# Designing a minibinder against an archaeal DUF4258 protein

The target, a DUF4258 domain-containing protein from Archaea: MKFQIIGTEEKPKGRLYKIDVDSLKLHLLFTHHSLDRISVWGLSIEQVLDALIFPEEVVTGHFNRFIAHKRHDKHVVRAVYEYDIKLPVLITVYYPSADRYFEGGEKYADKILT

The starting minibinder, 73 residues long: DEYRYYTREEYERAYRAGEVKNGRPVNVYIVRFSDGTERVAYSFEEAKRILNEAEARGDDDAYVYIFVYFRAQ

The site lies mostly on the target's strands. It offers aliphatic side chains such as L24, L26 and V58 and the aromatic rings of F66, Y81 and Y83, with charged D22 and K86 in loops. The binder meets it mainly through its second and fourth strands and its second helix.

All structures and binding outcomes here are computed, not measured. Each design makes replacements in the incumbent, the best binder so far, and is compared with it.

1. What do R8E and R16N do in the binder's first helix? R8 grazes the target's F63, N64 and F66, while R16 has no steady contact. Prediction: computed affinity falls, and the start remains the incumbent. The variant cannot be placed reliably on the target, so contacts do not explain the loss.

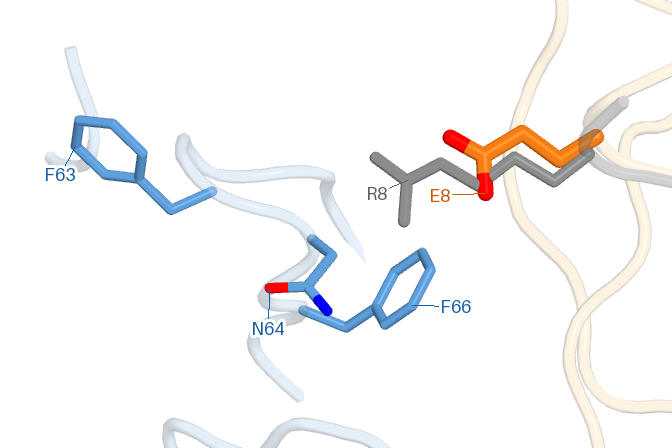
R8E beside target F63, N64 and F66, with the old side chain in gray, the new one in orange and target residues in blue. The close-ups each come from a single predicted structure, whose polar contacts are dashed; the discussion ignores those that don't recur across predictions.

2. How do E38F and F70L fare? E38, on the third strand, forms a salt bridge with target K86, and F70, on the fourth, rests against target T60 and F66. Prediction: the pair is expected to diminish binding. The bound arrangement is uncertain, but losing either the charge pair or the ring's broad surface could be costly.

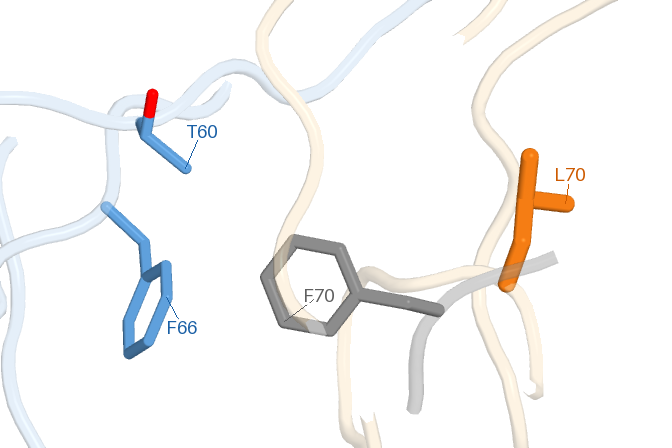
F70L with target T60 and F66.

3. What follows from N27D and F67D? N27, on the second strand, lightly brushes target L52, I53, P55, V58 and Y81. F67, on the fourth, lies against target Y83. Prediction: modelled affinity falls, and no dependable complex emerges. Both surroundings are largely nonpolar and probably offer little to repay a carboxylate for shedding water.

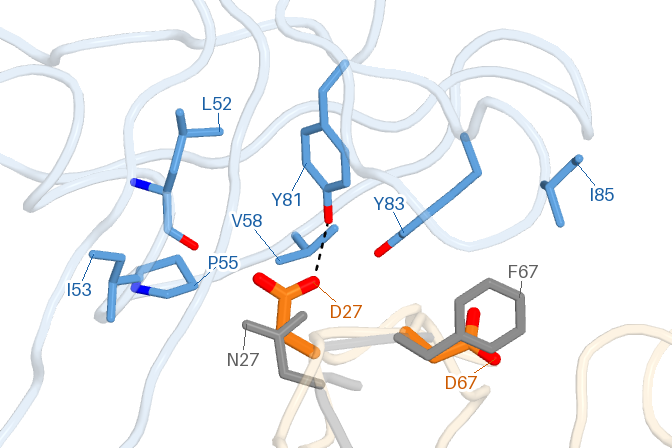
N27D and F67D among target L52, I53, P55, V58, Y81 and Y83.

4. What about P25K with F44V? P25, on the second strand, sits against target V58, V59, T60 and F66, while F44, in the second helix, covers target M1, V21 and L24. Prediction: computed affinity falls. The binder's position is unresolved, though a charge at 25 and a smaller side chain at 44 could each weaken hydrophobic packing.

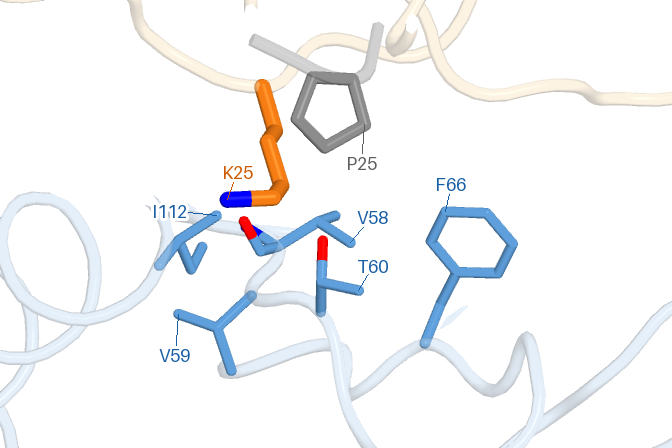
P25K near target V58, V59, T60 and F66.

5. Does P25R with V68F change the picture? P25 meets the target patch around V58, and V68, on the fourth strand, touches target F66 and Y83. Prediction: these replacements are expected to diminish binding. There is no trustworthy pose to inspect, but both put large side chains where compact ones sat, so crowding is plausible.

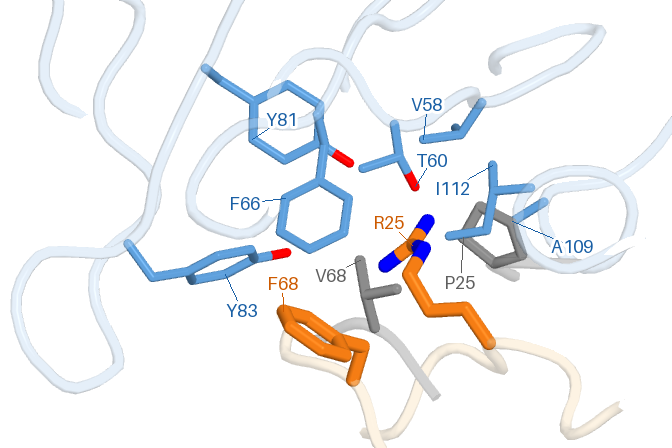
P25R and V68F with target V58, T60, F66, Y81 and Y83.

6. What if P25K comes with R32E? Besides the proline's contacts around target V58, this alters R32, a second-strand residue close to the like charge of target K86. Prediction: modelled affinity falls, with the docking left in doubt. Glutamate should in principle suit a nearby lysine, so any benefit may be outweighed by the change at 25.

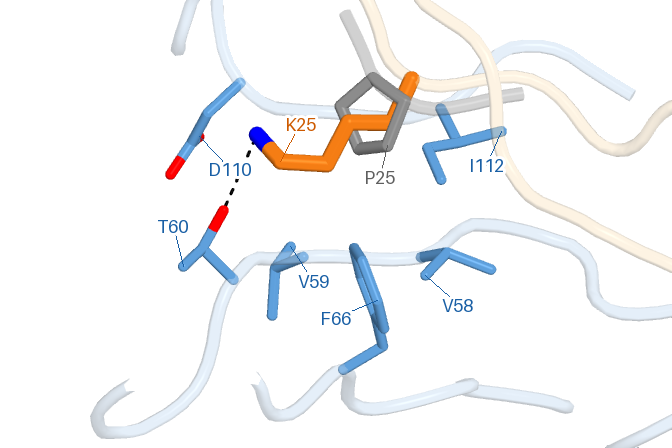
P25K beside target V58, V59, T60, F66, D110 and I112.

7. How does the binder respond to R8Y and V68G? R8 skims target F63, N64 and F66, and V68 leans on target F66 and Y83. Prediction: binding is expected to diminish. The new contacts cannot be read with confidence. Glycine removes the side chain and generally destabilizes strands, which may contribute.

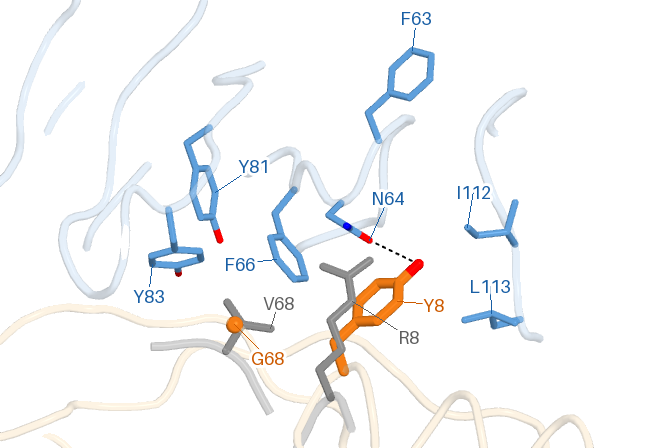
R8Y and V68G with target F63, N64, F66, Y81 and Y83.

8. What happens with F67H and F70L? These fourth-strand rings contact the target at Y83 and at T60 and F66, respectively. Prediction: computed affinity falls, and the binder finds no convincing placement. Histidine is more polar than phenylalanine and leucine is smaller, so either might reduce nonpolar contact.

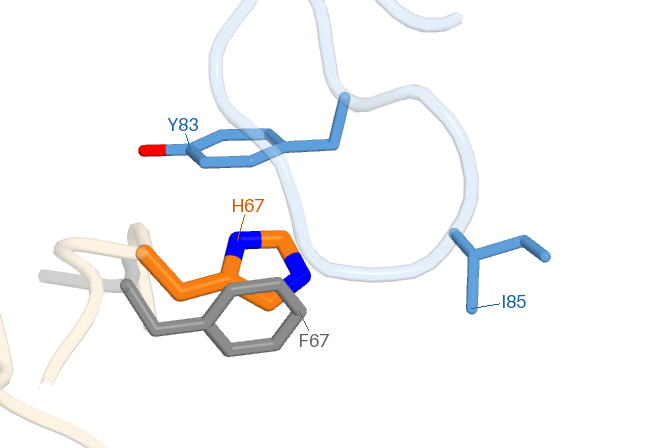
F67H next to target Y83 and I85.

9. Where do S34G and F67T lead? S34 lies in a binder loop without a steady target partner, whereas F67 presses on target Y83. Prediction: the combination diminishes modelled binding. With the complex poorly defined, the cause is a guess: threonine may be too short, or glycine may loosen the loop.

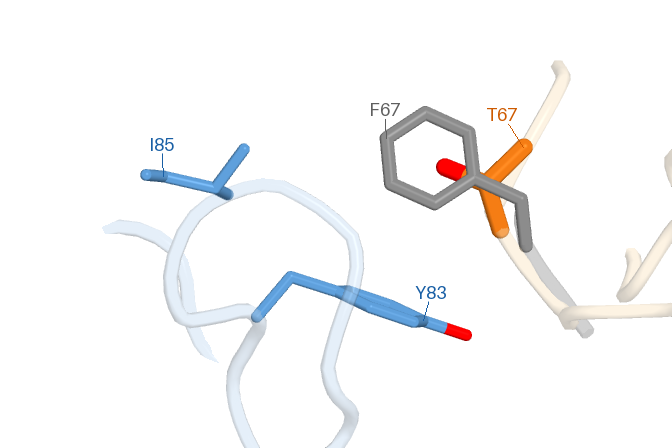
F67T next to target Y83 and I85.

10. What is the effect of V64L and V68F? Both valines are on the fourth strand, V64 against target L24 and L26, and V68 against target F66 and Y83. Prediction: expected affinity falls. No reliable geometry results, but this strand may lack room for the added bulk, even though it is hydrophobic.

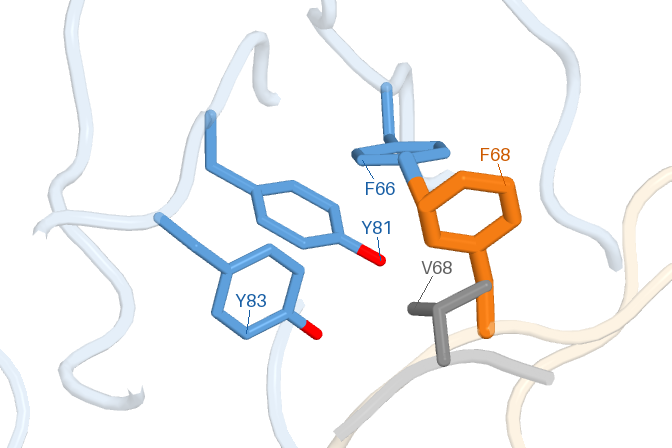
V68F among target F66, Y81 and Y83.

11. How does P25R fare alongside K48V? P25 contacts the target around V58 and F66, while K48, in the second helix, lies against target D22 and forms a salt bridge with it. Prediction: computed affinity falls, leaving the start as incumbent. The binding mode is unclear, and losing either the proline's fit or the salt bridge could be responsible.

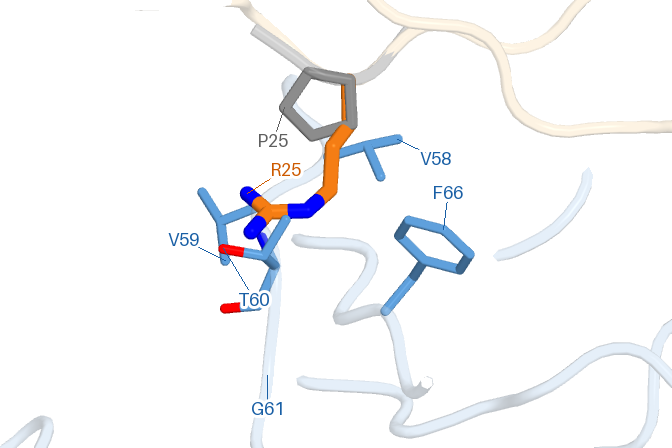
P25R laid onto the incumbent's pose, with target V58, V59, T60, G61 and F66.

12. What do N27I and Y29L bring to the second strand? N27 makes only glancing contact around target P55 and V58, and Y29 has no steady partner. Prediction: modelled affinity rises sharply, and this design becomes the incumbent. I27 packs against target P55 and V58, L29 grazes target L24 and L26, and binder R8 now rests on target F66. Isoleucine favors strands and probably suits this nonpolar patch better than an amide does, although neither replacement is tested alone.

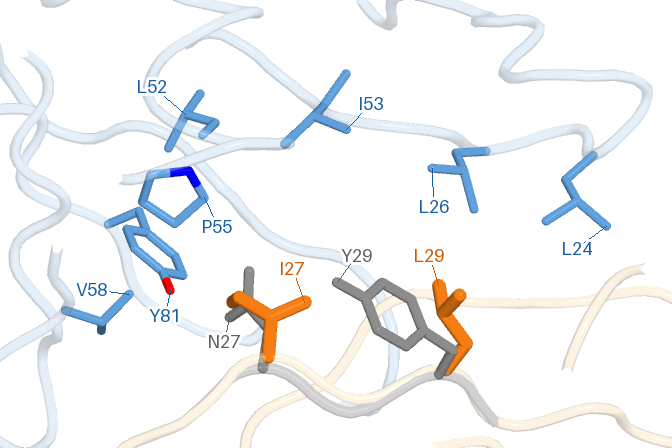
N27I and Y29L with target L24, L26, L52, I53, P55, V58 and Y81.

13. What comes of F67M and V68A? Both old side chains touch target Y83, and V68 also meets target F66. Prediction: the pair is expected to boost binding, and both replacements carry forward. M67 and A68 keep those partners, and A68 adds a backbone hydrogen bond to target Y83. A flexible methionine beside a smaller residue may let the strand settle closer, but their contributions cannot be separated.

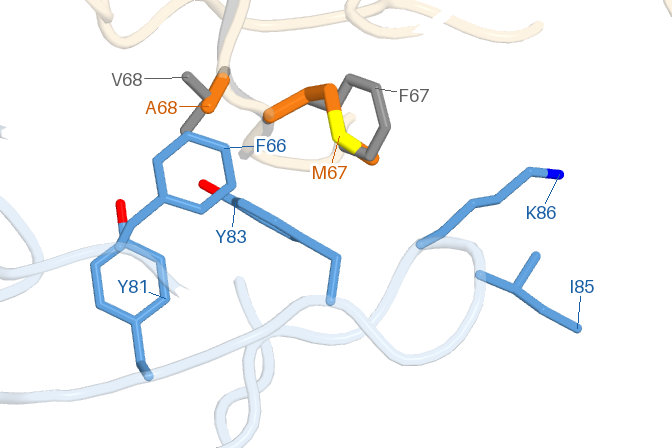
F67M and V68A with target F66, Y81, Y83, I85 and K86.

14. How do K48L and V64Q affect this incumbent? K48 holds its salt bridge to target D22, and V64 sits against target L24. Prediction: computed affinity falls steeply, so the incumbent stays. No credible pose is available. Either mismatch could matter, since leucine cannot pair with an acid and glutamine brings a polar group to a hydrophobic contact.

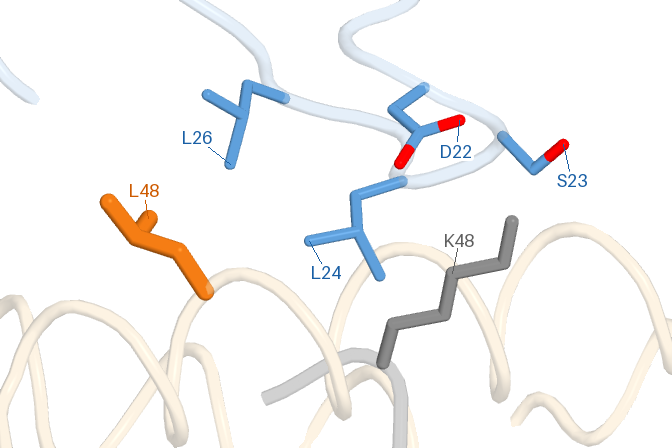
K48L laid onto the incumbent's pose, with target D22, S23, L24 and L26.

15. What about E2N with M67Q? E2, in a loop near the binder's N terminus, has no steady contact, while M67 lies against target Y83. Prediction: binding is expected to diminish greatly, and neither replacement is kept. Q67 still touches target Y83 and even gains a backbone hydrogen bond to it. N2 remains unengaged, and binder E45 no longer sits near the like charge of target D22. These contacts do not explain the drop, though greater polarity at 67 may play a part.

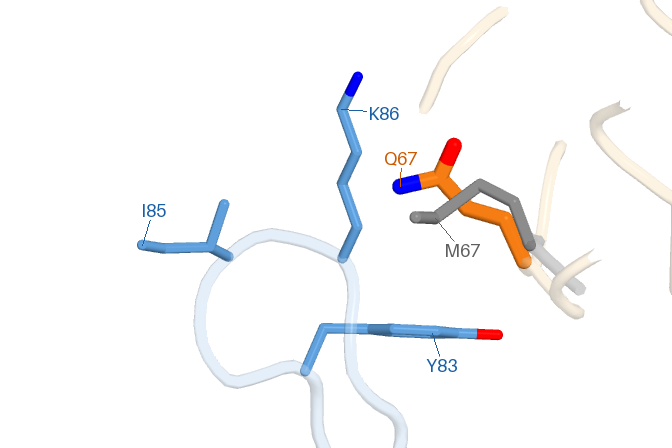
M67Q beside target Y83, I85 and K86.

16. What does A68T do on its own? A68 touches target F66 and Y83 and has a backbone hydrogen bond to the latter. Prediction: modelled affinity rises, giving a new incumbent. T68 retains those interactions and adds hydrogen bonds to target Y81 and Y83, while binder E45 is no longer close to target D22. Threonine likely fits because it is compact, favors strands and offers the tyrosines a hydroxyl.

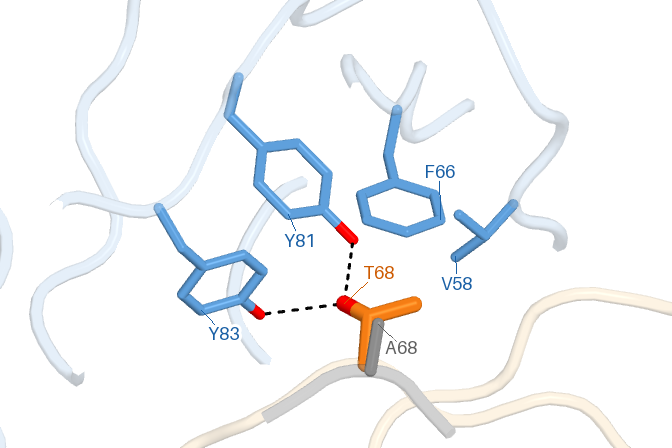
A68T among target V58, F66, Y81 and Y83.

17. How do R8M and L51Y compare? In the incumbent, R8 lies against target N64 and hydrogen-bonds to its backbone, and L51, in the second helix, just reaches target L24. Prediction: computed affinity is essentially unchanged, and the incumbent stays. M8 packs against target F66 and Y83, Y51 meets target L24, and binder K48 gains a hydrogen bond to the backbone of target D22. However, the bond to target N64 disappears and binder F44 loses target L24, so gains and losses may cancel.

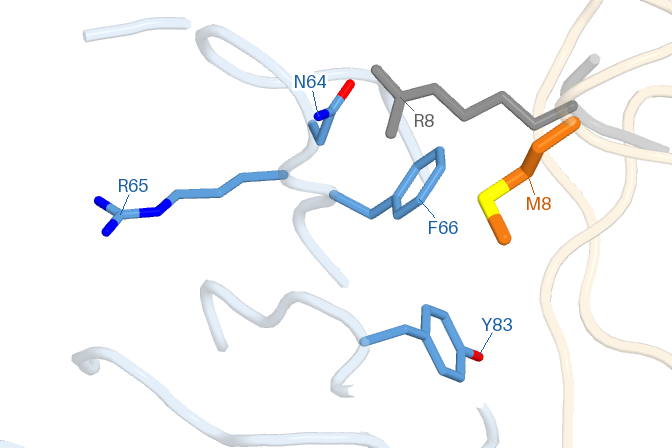
R8M with target N64, R65, F66 and Y83.

The best overall is design 16, which carries N27I, Y29L, F67M and V68T relative to the start. Its predicted binding is far better, and its interface is modelled with confidence.

Its sequence: DEYRYYTREEYERAYRAGEVKNGRPVIVLIVRFSDGTERVAYSFEEAKRILNEAEARGDDDAYVYIMTYFRAQ

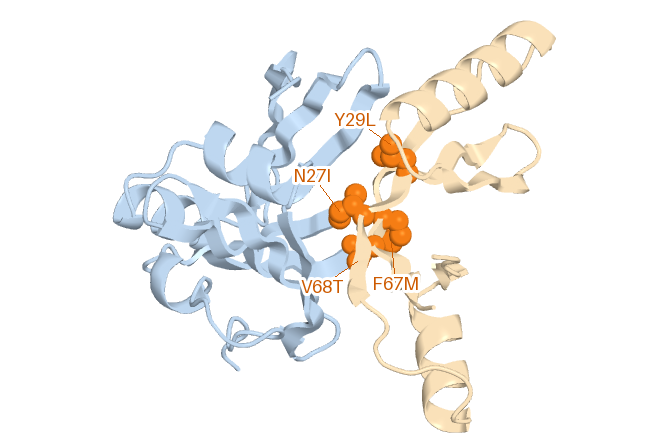
The whole final complex, with the target in pale blue, the binder in pale orange and side chains that differ from the start as orange spheres.

## What this target wants from a binder

On the binder's second strand, the predictions favor nonpolar side chains: P25 against target V58, V59 and F66, and I27 against target P55 and V58, accompanied by L29. On the fourth strand, they favor hydrophobic M67 beside target Y83 and a compact residue at 68. Threonine does best there, packing against target F66 and hydrogen-bonding to target Y81 and Y83.

The favored design also keeps hydrophobic contacts from binder F44 and V64 around target L24, from I66 to target P88, and from F70 to target T60 and F66. Binder K48 and E38 form salt bridges with target D22 and K86, respectively. Binder Y63 and Y65 also engage that lysine, and R8 reaches the backbone of target N64.

The predictions argue against long positive side chains at binder position 25, aspartate at 27, polar residues at 67, and glycine or phenylalanine at 68. Designs that shrink F44 or F70, replace V64 or remove a salt bridge also fare worse. All these cautions come from paired replacements, mostly without a reliable pose, so they are less certain than the preference for threonine over alanine at 68.